Reading mutations in a minibinder against a Streptomycetaceae DUF4097 protein

The target, a DUF4097 domain-containing protein from Streptomycetaceae (possibly one domain of it): MPTFDTPAPVRVVLNLMFGQVRIAASDRAETTVEAYPRDSDDQDDVQAAEQLRIEYADGWLLVNVPEPGGSGGAVIVVIAVPTGSSLHGRGMAADFLAVGELGECQLSTGLGRIGLDRTGSLQLTSSLGDITVGRAAGSVEATANRGNVHLRQVEGWATIRAMGDGDATVGKVRGVARMHTEKGAIRISRAHTDVEARTTQGGIDIGEVARGTVVAVTTFGNIRIGVAETTSARLSLDSAAGTVYTSLALLAAWEQADEFVRVQARTVIGDVVVERSCAE

The starting minibinder, 70 residues long: SIKVKERKDSDGYFVMTFTDDGNVATVRLKAGESPVAPVNARDKDGNLSTRSANFYDPDSVDATFRELGL

Structure prediction before any mutation:
């Protein structure tokens, strides 16, 4: 089991083919890397795990499949790193899963899921598989070409594409949110500022927006947008074959809005509802 | 949505089968070979086609699957 002295966060670079990467970030001054066959009874998997190259130098941890002539087996790579360590990785058919707090992560996989806990800024791409993130302390660019994207909290801006039948869901986003699906729903619980949400065959639900500009567009689906209690709104709402409803009360003459939002929401077949956000 | 099944063949290839609404695609991948592999597809009308994808490049995979009708 390779073990390295790493008193400071490390830079992890992963070039894998098949299997899964499991990363644990914690308050530690050492880094460990273990490689296991995904199936210990499969000779190709055993060979792939044995042939994986693990190198550490000058704050860089490199984990690479051998080229050429490596085994076609699937591996499980288990890595323990200091909190704040960064990841740069790719796989052909590999999952990337992490617990604990990482720094910047850039991950791509042809097939597989990406699941992160707490991070800095992110650039994540998968063709088939879901992307989930607990909390990003920076900005997020995430594309699941066929899969769901779920971000609980983003402190910076977020650009999210959940294509195919995939849903795009964000709990809270502090910066600009741009969300795009094709046949999936778009859901944001709380947006602080600008939102652009576009789908074709899905609903759009923005629980609360505090300020800025909201653009919500679908073709076959309902749109619901909640406006924060003390935000005044200018609305441009359209539905070709549905109901447009708003229950925003005018502020009394003695009340002043803390913020202002422009809402543009358009569907073809579906309802458009703009209302005050729920107290919950 | 795409269903995925995986098996190993007797030659040591990962064989993945993707099924979506009657469309079926199969790819065979092996370490030490090019990450560019042919995806063989049969659409729901029975038409056969093949297009190659770079499996280190998720956008290549997506574009290939869309071109094949998945």
């Amino acid at each position: 089991m390779p073990t390295f002295d790493t008193p400071a966060p490390v830079r992890v670079v992963l070039n894998l083919m098949f299997g899964q990467v499991r990363i644990a970030a914690s308050d530690r001054a050492e880094t460990t890397v273990e490689a296991y066959p995904r199936d210990s009874d499969d000779q190709d998997d055993v060979q792939a795990a044995e042939q994986l190259r693990i190198e550490y130098a000058d704050g860089w941890l490199l984990v690479n499949v051998p080229e050429p002539g490596g085994s076609g087996g699937a591996v499980i790579v288990v890595i323990a790193v200091p909190t704040g360590s960064s990841l740069h990785g790719r796989g052909m058919a590999a999952d990337f899963l992490a617990v604990g707090e990482l720094g910047e992560c850039q991950l791509s996989t042809g097939l597989g899921r990406i699941g992160l806990d707490r991070t800095g800024s992110l650039q994540l791409t998968s063709s088939l598989g879901d992307i989930t993130v607990g909390r990003a302390a920076g900005s997020v660019e995430a594309t699941a070409n066929r899969g769901n994207v779920h971000l609980r909290q983003v402190e910076g801006w977020a650009t999210i594409r959940a294509m195919g039948d995939g849903d795009a869901t964000v709990g809270k986003v502090r910066g600009v949110a741009r969300m795009h699906t094709e046949k999936g729903a778009i859901r944001i619980s709380r947006a602080h500022t600008d939102v652009e949400a576009r789908t074709t065959q899905g609903g759009i639900d923005i629980g609360e927006v505090a300020r800025g500009t909201v653009v919500a567009v679908t073709t076959f689906g309902n749109i619901r947008i909640g406006v924060a209690e003390t935000t005044s709104a200018r609305l441009s709402l359209d539905s070709a074959a549905g109901t447009v409803y708003t229950s925003l009360a005018l502020l009394a003459a003695w009340e002043q809005a803390d913020e202002f939002v422009r809402v543009q929401a358009r569907t073809v077949i579906g309802d458009v509802v703009v209302e005050r956000s729920c107290a919950e | 949505s795409i269903k995925v099944k995986e098996r190993k063949d007797s030659d040591g290839y990962f064989v993945m089968t993707f099924t979506d609404d009657g469309n079926v695609a199969t790819v065979r991948l092996k370490a030490g070979e090019s990450p560019v592999a042919p995806v063989n597809a049969r659409d729901k009308d029975g038409n056969l086609s093949t297009r190659s994808a770079n499996f280190y490049d998720p956008d290549s995979v997506d574009a290939t699957f869309r071109e094949l009708g998945l």

The site consists mostly of target loops. It offers hydrophobic side chains (M17, F18, M92, L111, L128), a glycine-rich stretch from G69 to A74, and polar groups including R38, D42, D45, N145 and R146. Nothing here comes from an experiment: structures and binding effects alike are a model's predictions. Each design is built on and compared with the baseline, meaning the best sequence so far.

1. L29F and F55A alter two binder residues that touch target M92, with L29 also meeting target F18 and F55 target L111. The design ranks far worse. It has no reliable pose, so crowding at 29 and a cavity at 55 are only guesses.

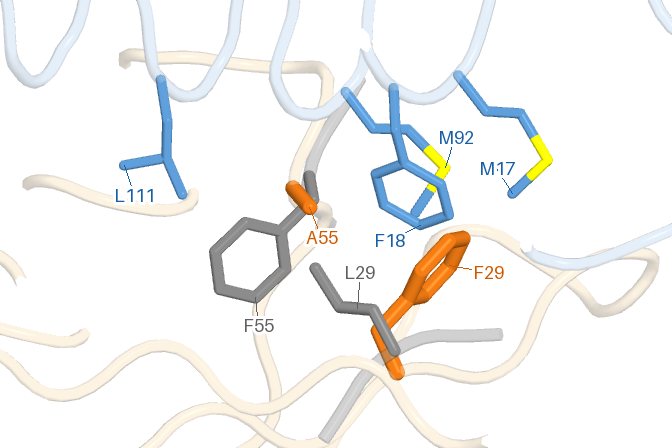
L29F and F55A overlaid on the earlier pose near target F18, M92 and L111, with old side chains gray, new ones orange and target residues blue. The close-ups each come from a single predicted structure, whose polar contacts are dashed; a bond that most other predictions lack is treated as absent in the text.

2. E6T replaces the binder's salt-bridge partner for target R38, while A31D changes a loop alanine lying against target M17, G70 and S71. Predicted binding is much weaker. The model cannot place the binder confidently; losing an ion pair or burying a carboxylate could each be costly.

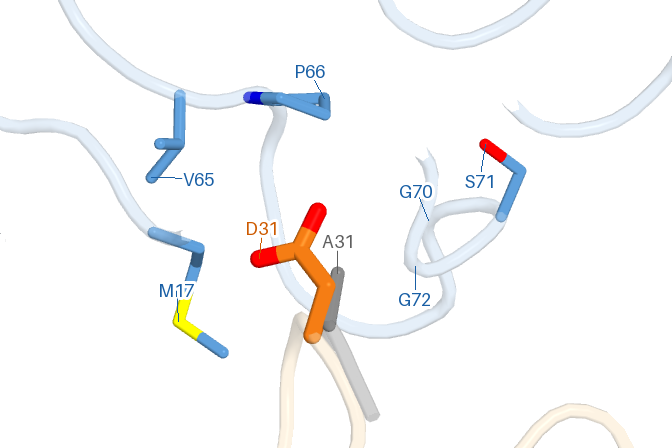
A31D beside target M17, G70 and S71.

3. L29F now comes with F55L, again at the binder residues covering target F18, M92 and L111. This ranks worse, without a dependable pose. The drop is milder than in design 1, which suggests that leucine preserves some packing at 55 that alanine cannot.

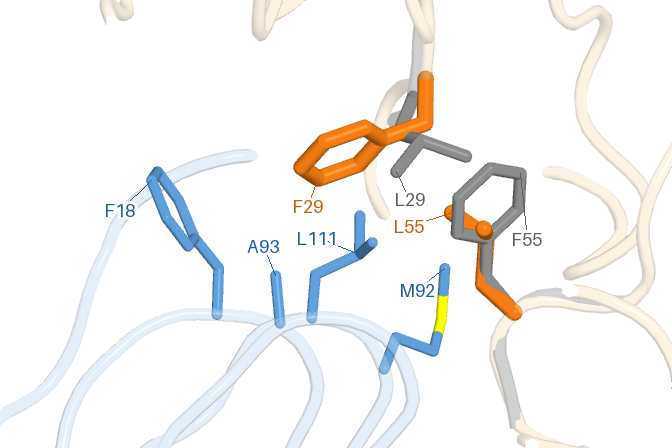
F55L and L29F with target F18, M92, A93 and L111.

4. F65R puts a charge in place of a binder helix residue resting on target L128. The design is predicted to bind more weakly. Its geometry is uncertain, but arginine plausibly sacrifices hydrophobic contact and may be repelled by nearby target R146.

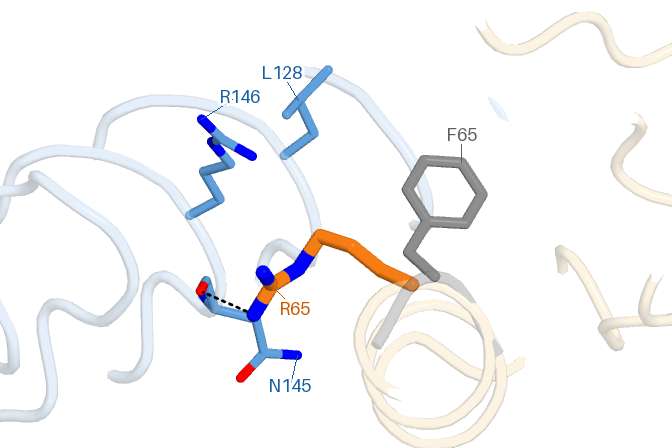
F65R near target L128, N145 and R146.

5. E6D shortens the acid paired with target R38, and M16E replaces a methionine touching target L111. The pair ranks worse. No trustworthy pose emerges, though aspartate may fall short of the arginine, and glutamate is a poor partner for leucine.

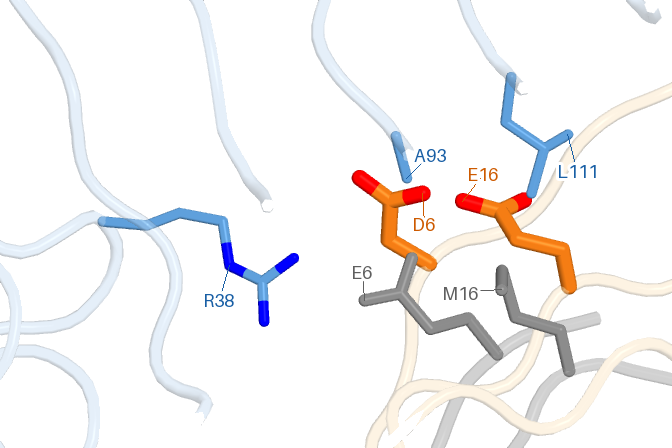
M16E and E6D with target R38, A93 and L111.

6. A31I enlarges the alanine beside target M17, G70 and S71, and D62N neutralizes an aspartate that contacts target S127 and N145 and pairs with R146. The result ranks far worse. With the binding mode unresolved, either loop crowding or the missing charge could be responsible.

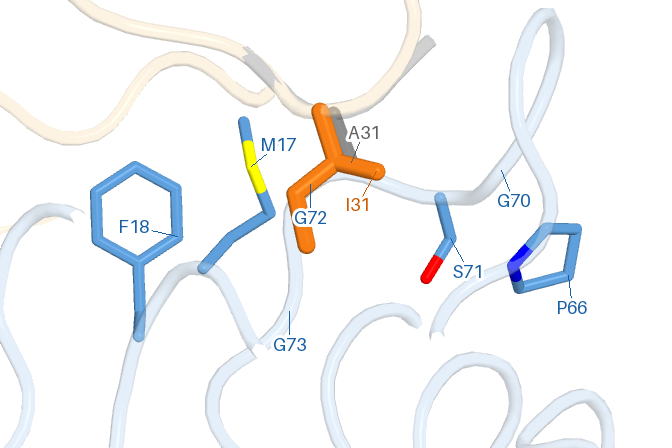
A31I near target M17, F18 and G70 to G73.

7. Y56F removes the hydroxyl from a tyrosine that hydrogen-bonds to the backbone of target L16 and lies along R90 to M92. T64V changes a helix residue with no persistent target contact. Binding is predicted to weaken, and the placement is unclear. Losing the hydrogen bond is a reasonable suspect, but T64V may contribute.

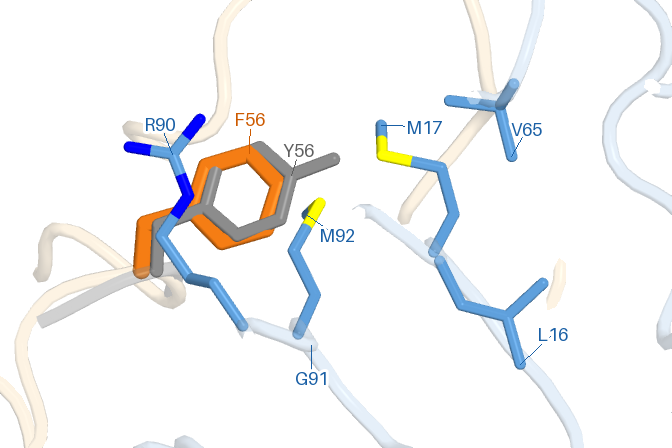
Y56F among target L16, R90, G91 and M92.

8. I2K and D62K introduce lysines where the binder leans on target L128 and R146 (I2) and forms a salt bridge with R146 (D62). This design ranks far worse. There is no convincing pose to inspect, but repulsion from that arginine seems likely.

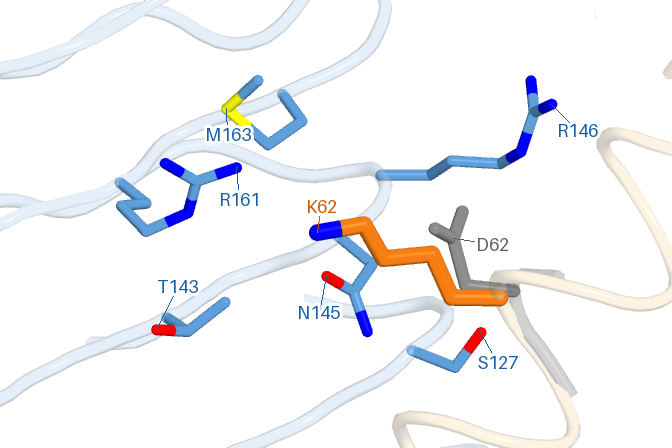
D62K overlaid on the earlier pose near target S127, N145 and R146.

9. I2W and D62Y put aromatic rings at those same two positions next to target R146. The model predicts much weaker binding and settles on no clear arrangement. Tyrosine cannot replace the ion pair, and either ring may be too bulky.

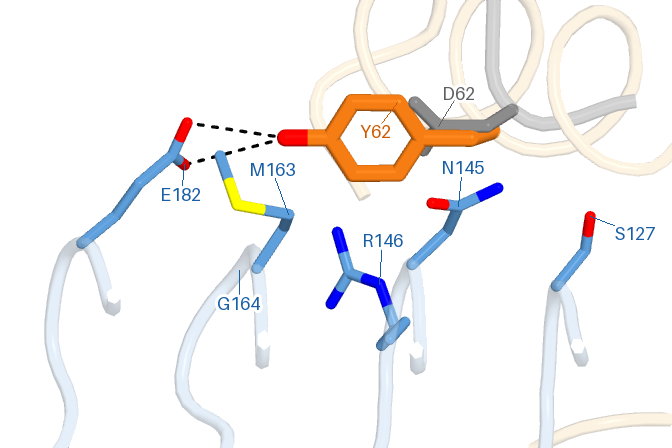
D62Y with target S127, N145, R146 and E182.

10. F14I changes a binder strand residue touching target F18, and V61I extends a helix residue touching target S127. The design ranks far better and replaces the starting sequence as the baseline. I14 still meets target F18, and I61 reaches G110 as well as S127, while binder P58 loses target S108 and T109. The extra methyl at 61 may fill a gap, although neither mutation is tested alone.

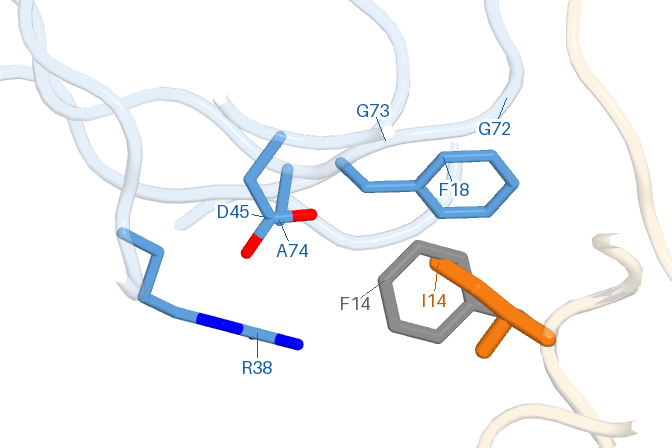
F14I near target F18 and G72 to A74.

11. A31F enlarges the alanine now against target M17, S71 and G72, and F65V shrinks a residue that only grazes target R146 in this baseline. The combination ranks far worse, leaving no reliable contacts to read. Every larger residue tried at 31 accompanies a steep drop, hinting at limited room, but each comes with a second mutation.

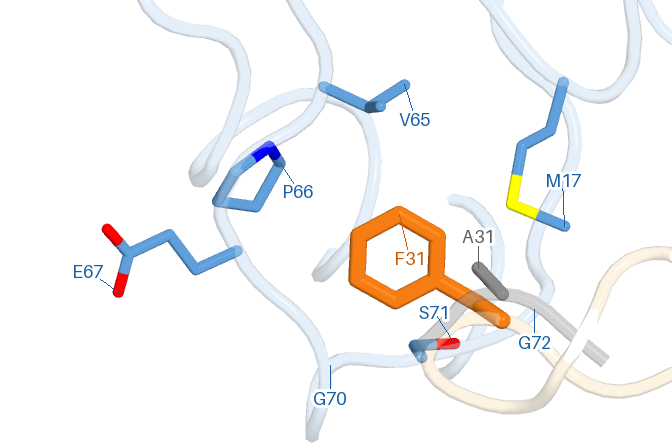
A31F beside target M17, S71 and G72.

12. F18L changes the binder's own F18, which sits on target L111 and L128, and F65V again trims the residue near target R146. Predicted binding is far weaker. Binder L18 keeps only L128, and V65 makes no lasting target contact. Both smaller side chains may leave the interface underfilled.

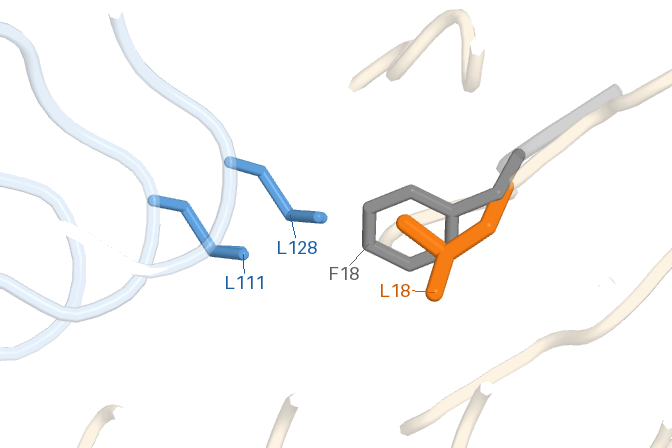
Binder F18L with target L111 and L128.

13. M16Y swaps the binder methionine on target L111 for an aromatic residue. It ranks better and is carried forward. Y16 retains L111 and adds target F18 and A93, so the broad ring probably covers this hydrophobic patch more completely.

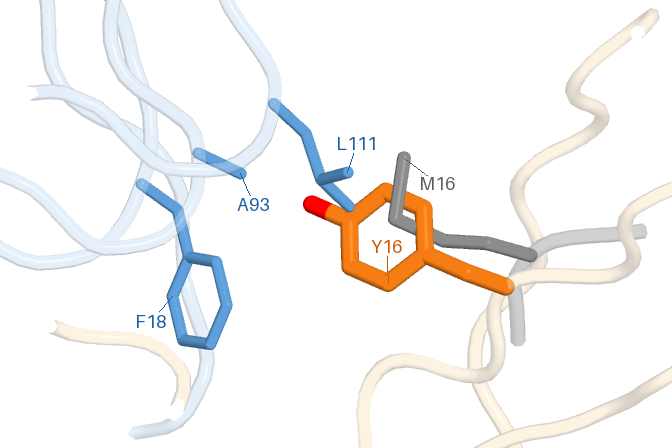
M16Y with target F18, A93 and L111.

14. F18N puts a small amide in place of the binder ring spanning target L111 and L128. This single mutation ranks far worse. N18 holds no stable target contact, and binder Y16 loses L111. New contacts from binder P35 to target M92 and from Y56 to target L16 do not compensate. The ring likely both covers the leucines and supports neighboring packing.

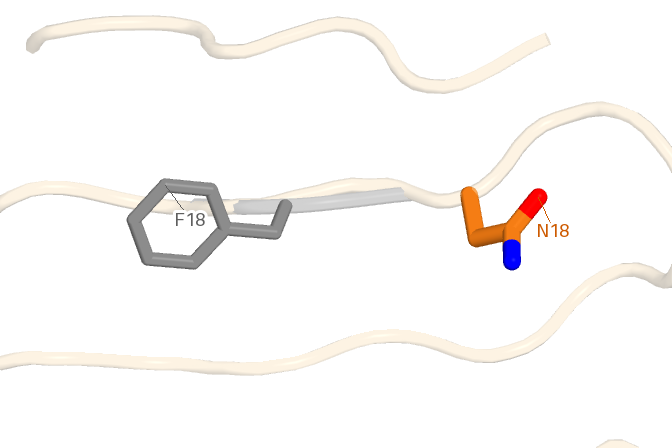
Binder F18N, with the old binder overlaid on the new pose and no target residue near enough to draw.

15. I14F restores the starting residue where isoleucine touches target F18 and G72, and F65L replaces a ring now resting on target R146. The design is predicted to bind more tightly and becomes the baseline. F14 meets target F18, G73 and A74, and L65 keeps R146. Binder K8 gains a salt bridge to target D44 but loses packing against D42, and binder L29 picks up target M92. The credit cannot be divided, but isoleucine at 14 appears dispensable.

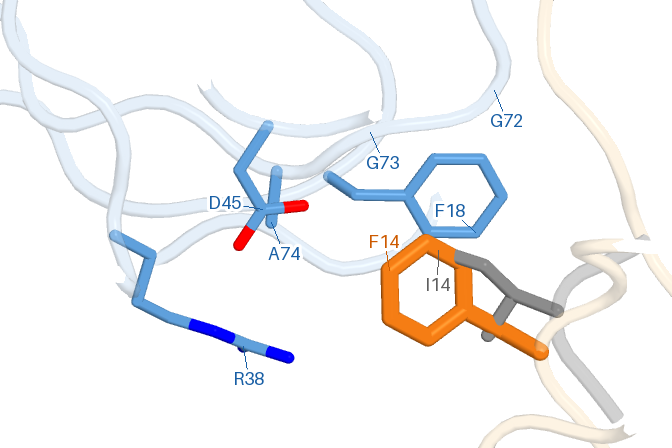
I14F near target F18, G73 and A74.

16. Y16F removes the hydroxyl from the ring on target F18, A93 and L111, and I61V shortens the residue on target G110 and S127. Together they rank worse. F16 keeps the same partners, whereas V61 loses G110, and binder P58 trades its backbone hydrogen bond to target S127 for contact with S108. This fits a preference for isoleucine at 61, as does design 10, though the hydroxyl may matter too.

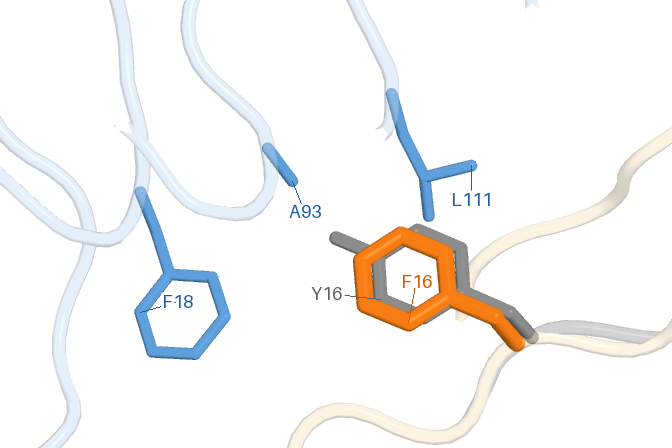
Y16F with target F18, A93 and L111.

17. G32F adds a ring to a loop glycine that just brushes target M17, G69 and G70. D62N removes the charge from the residue touching target N145 and pairing with R146. The design ranks worse, even though F32 contacts target M17, V65, P66, P68, G70 and S71. N62 keeps N145 but offers R146 a hydrogen bond in place of the salt bridge. That exchange, or strain from replacing glycine, may outweigh the added packing.

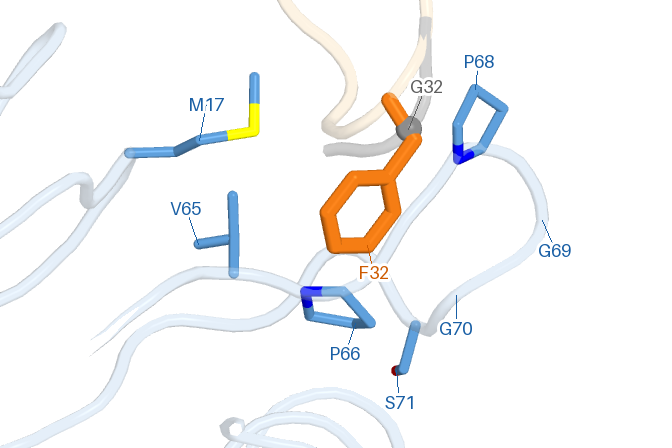
G32F near target M17, V65, P66 and P68 to S71.

The best overall is design 15, which ranks far better than the start and has a confidently modelled interface. Its net mutations are M16Y, V61I and F65L: SIKVKERKDSDGYFVYTFTDDGNVATVRLKAGESPVAPVNARDKDGNLSTRSANFYDPDSIDATLRELGL

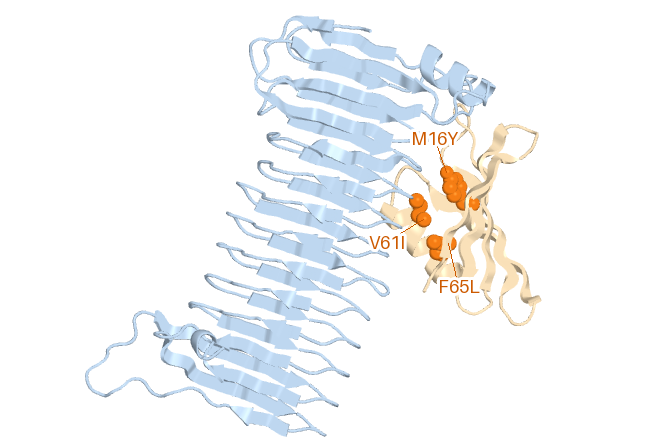
The whole final complex, with the target pale blue, the binder pale orange and side chains that differ from the start as orange spheres.

The predictions favor a binder that covers target F18, M92, L111 and L128 with large hydrophobic side chains. The clearest evidence is for binder Y16 and F18, each tested by a single mutation, with F14, L29 and F55 completing the modelled patch. On the binder helix, the favored choices are isoleucine at 61 and a sizeable nonpolar residue such as leucine at 65.

Around that core, the best design keeps its polar partners: binder E6 with target R38, K8 with target D42, D44 and D45, Y56 with the target L16 backbone, and D62 with target R146. The predictions argue against positive charge at binder position 65 and a small polar residue at 18. More tentatively, since these mutations come in pairs, they also disfavor enlarging 29, 31 or 32, shrinking 55, placing an acid at 16, or replacing I2, E6, Y56 or D62.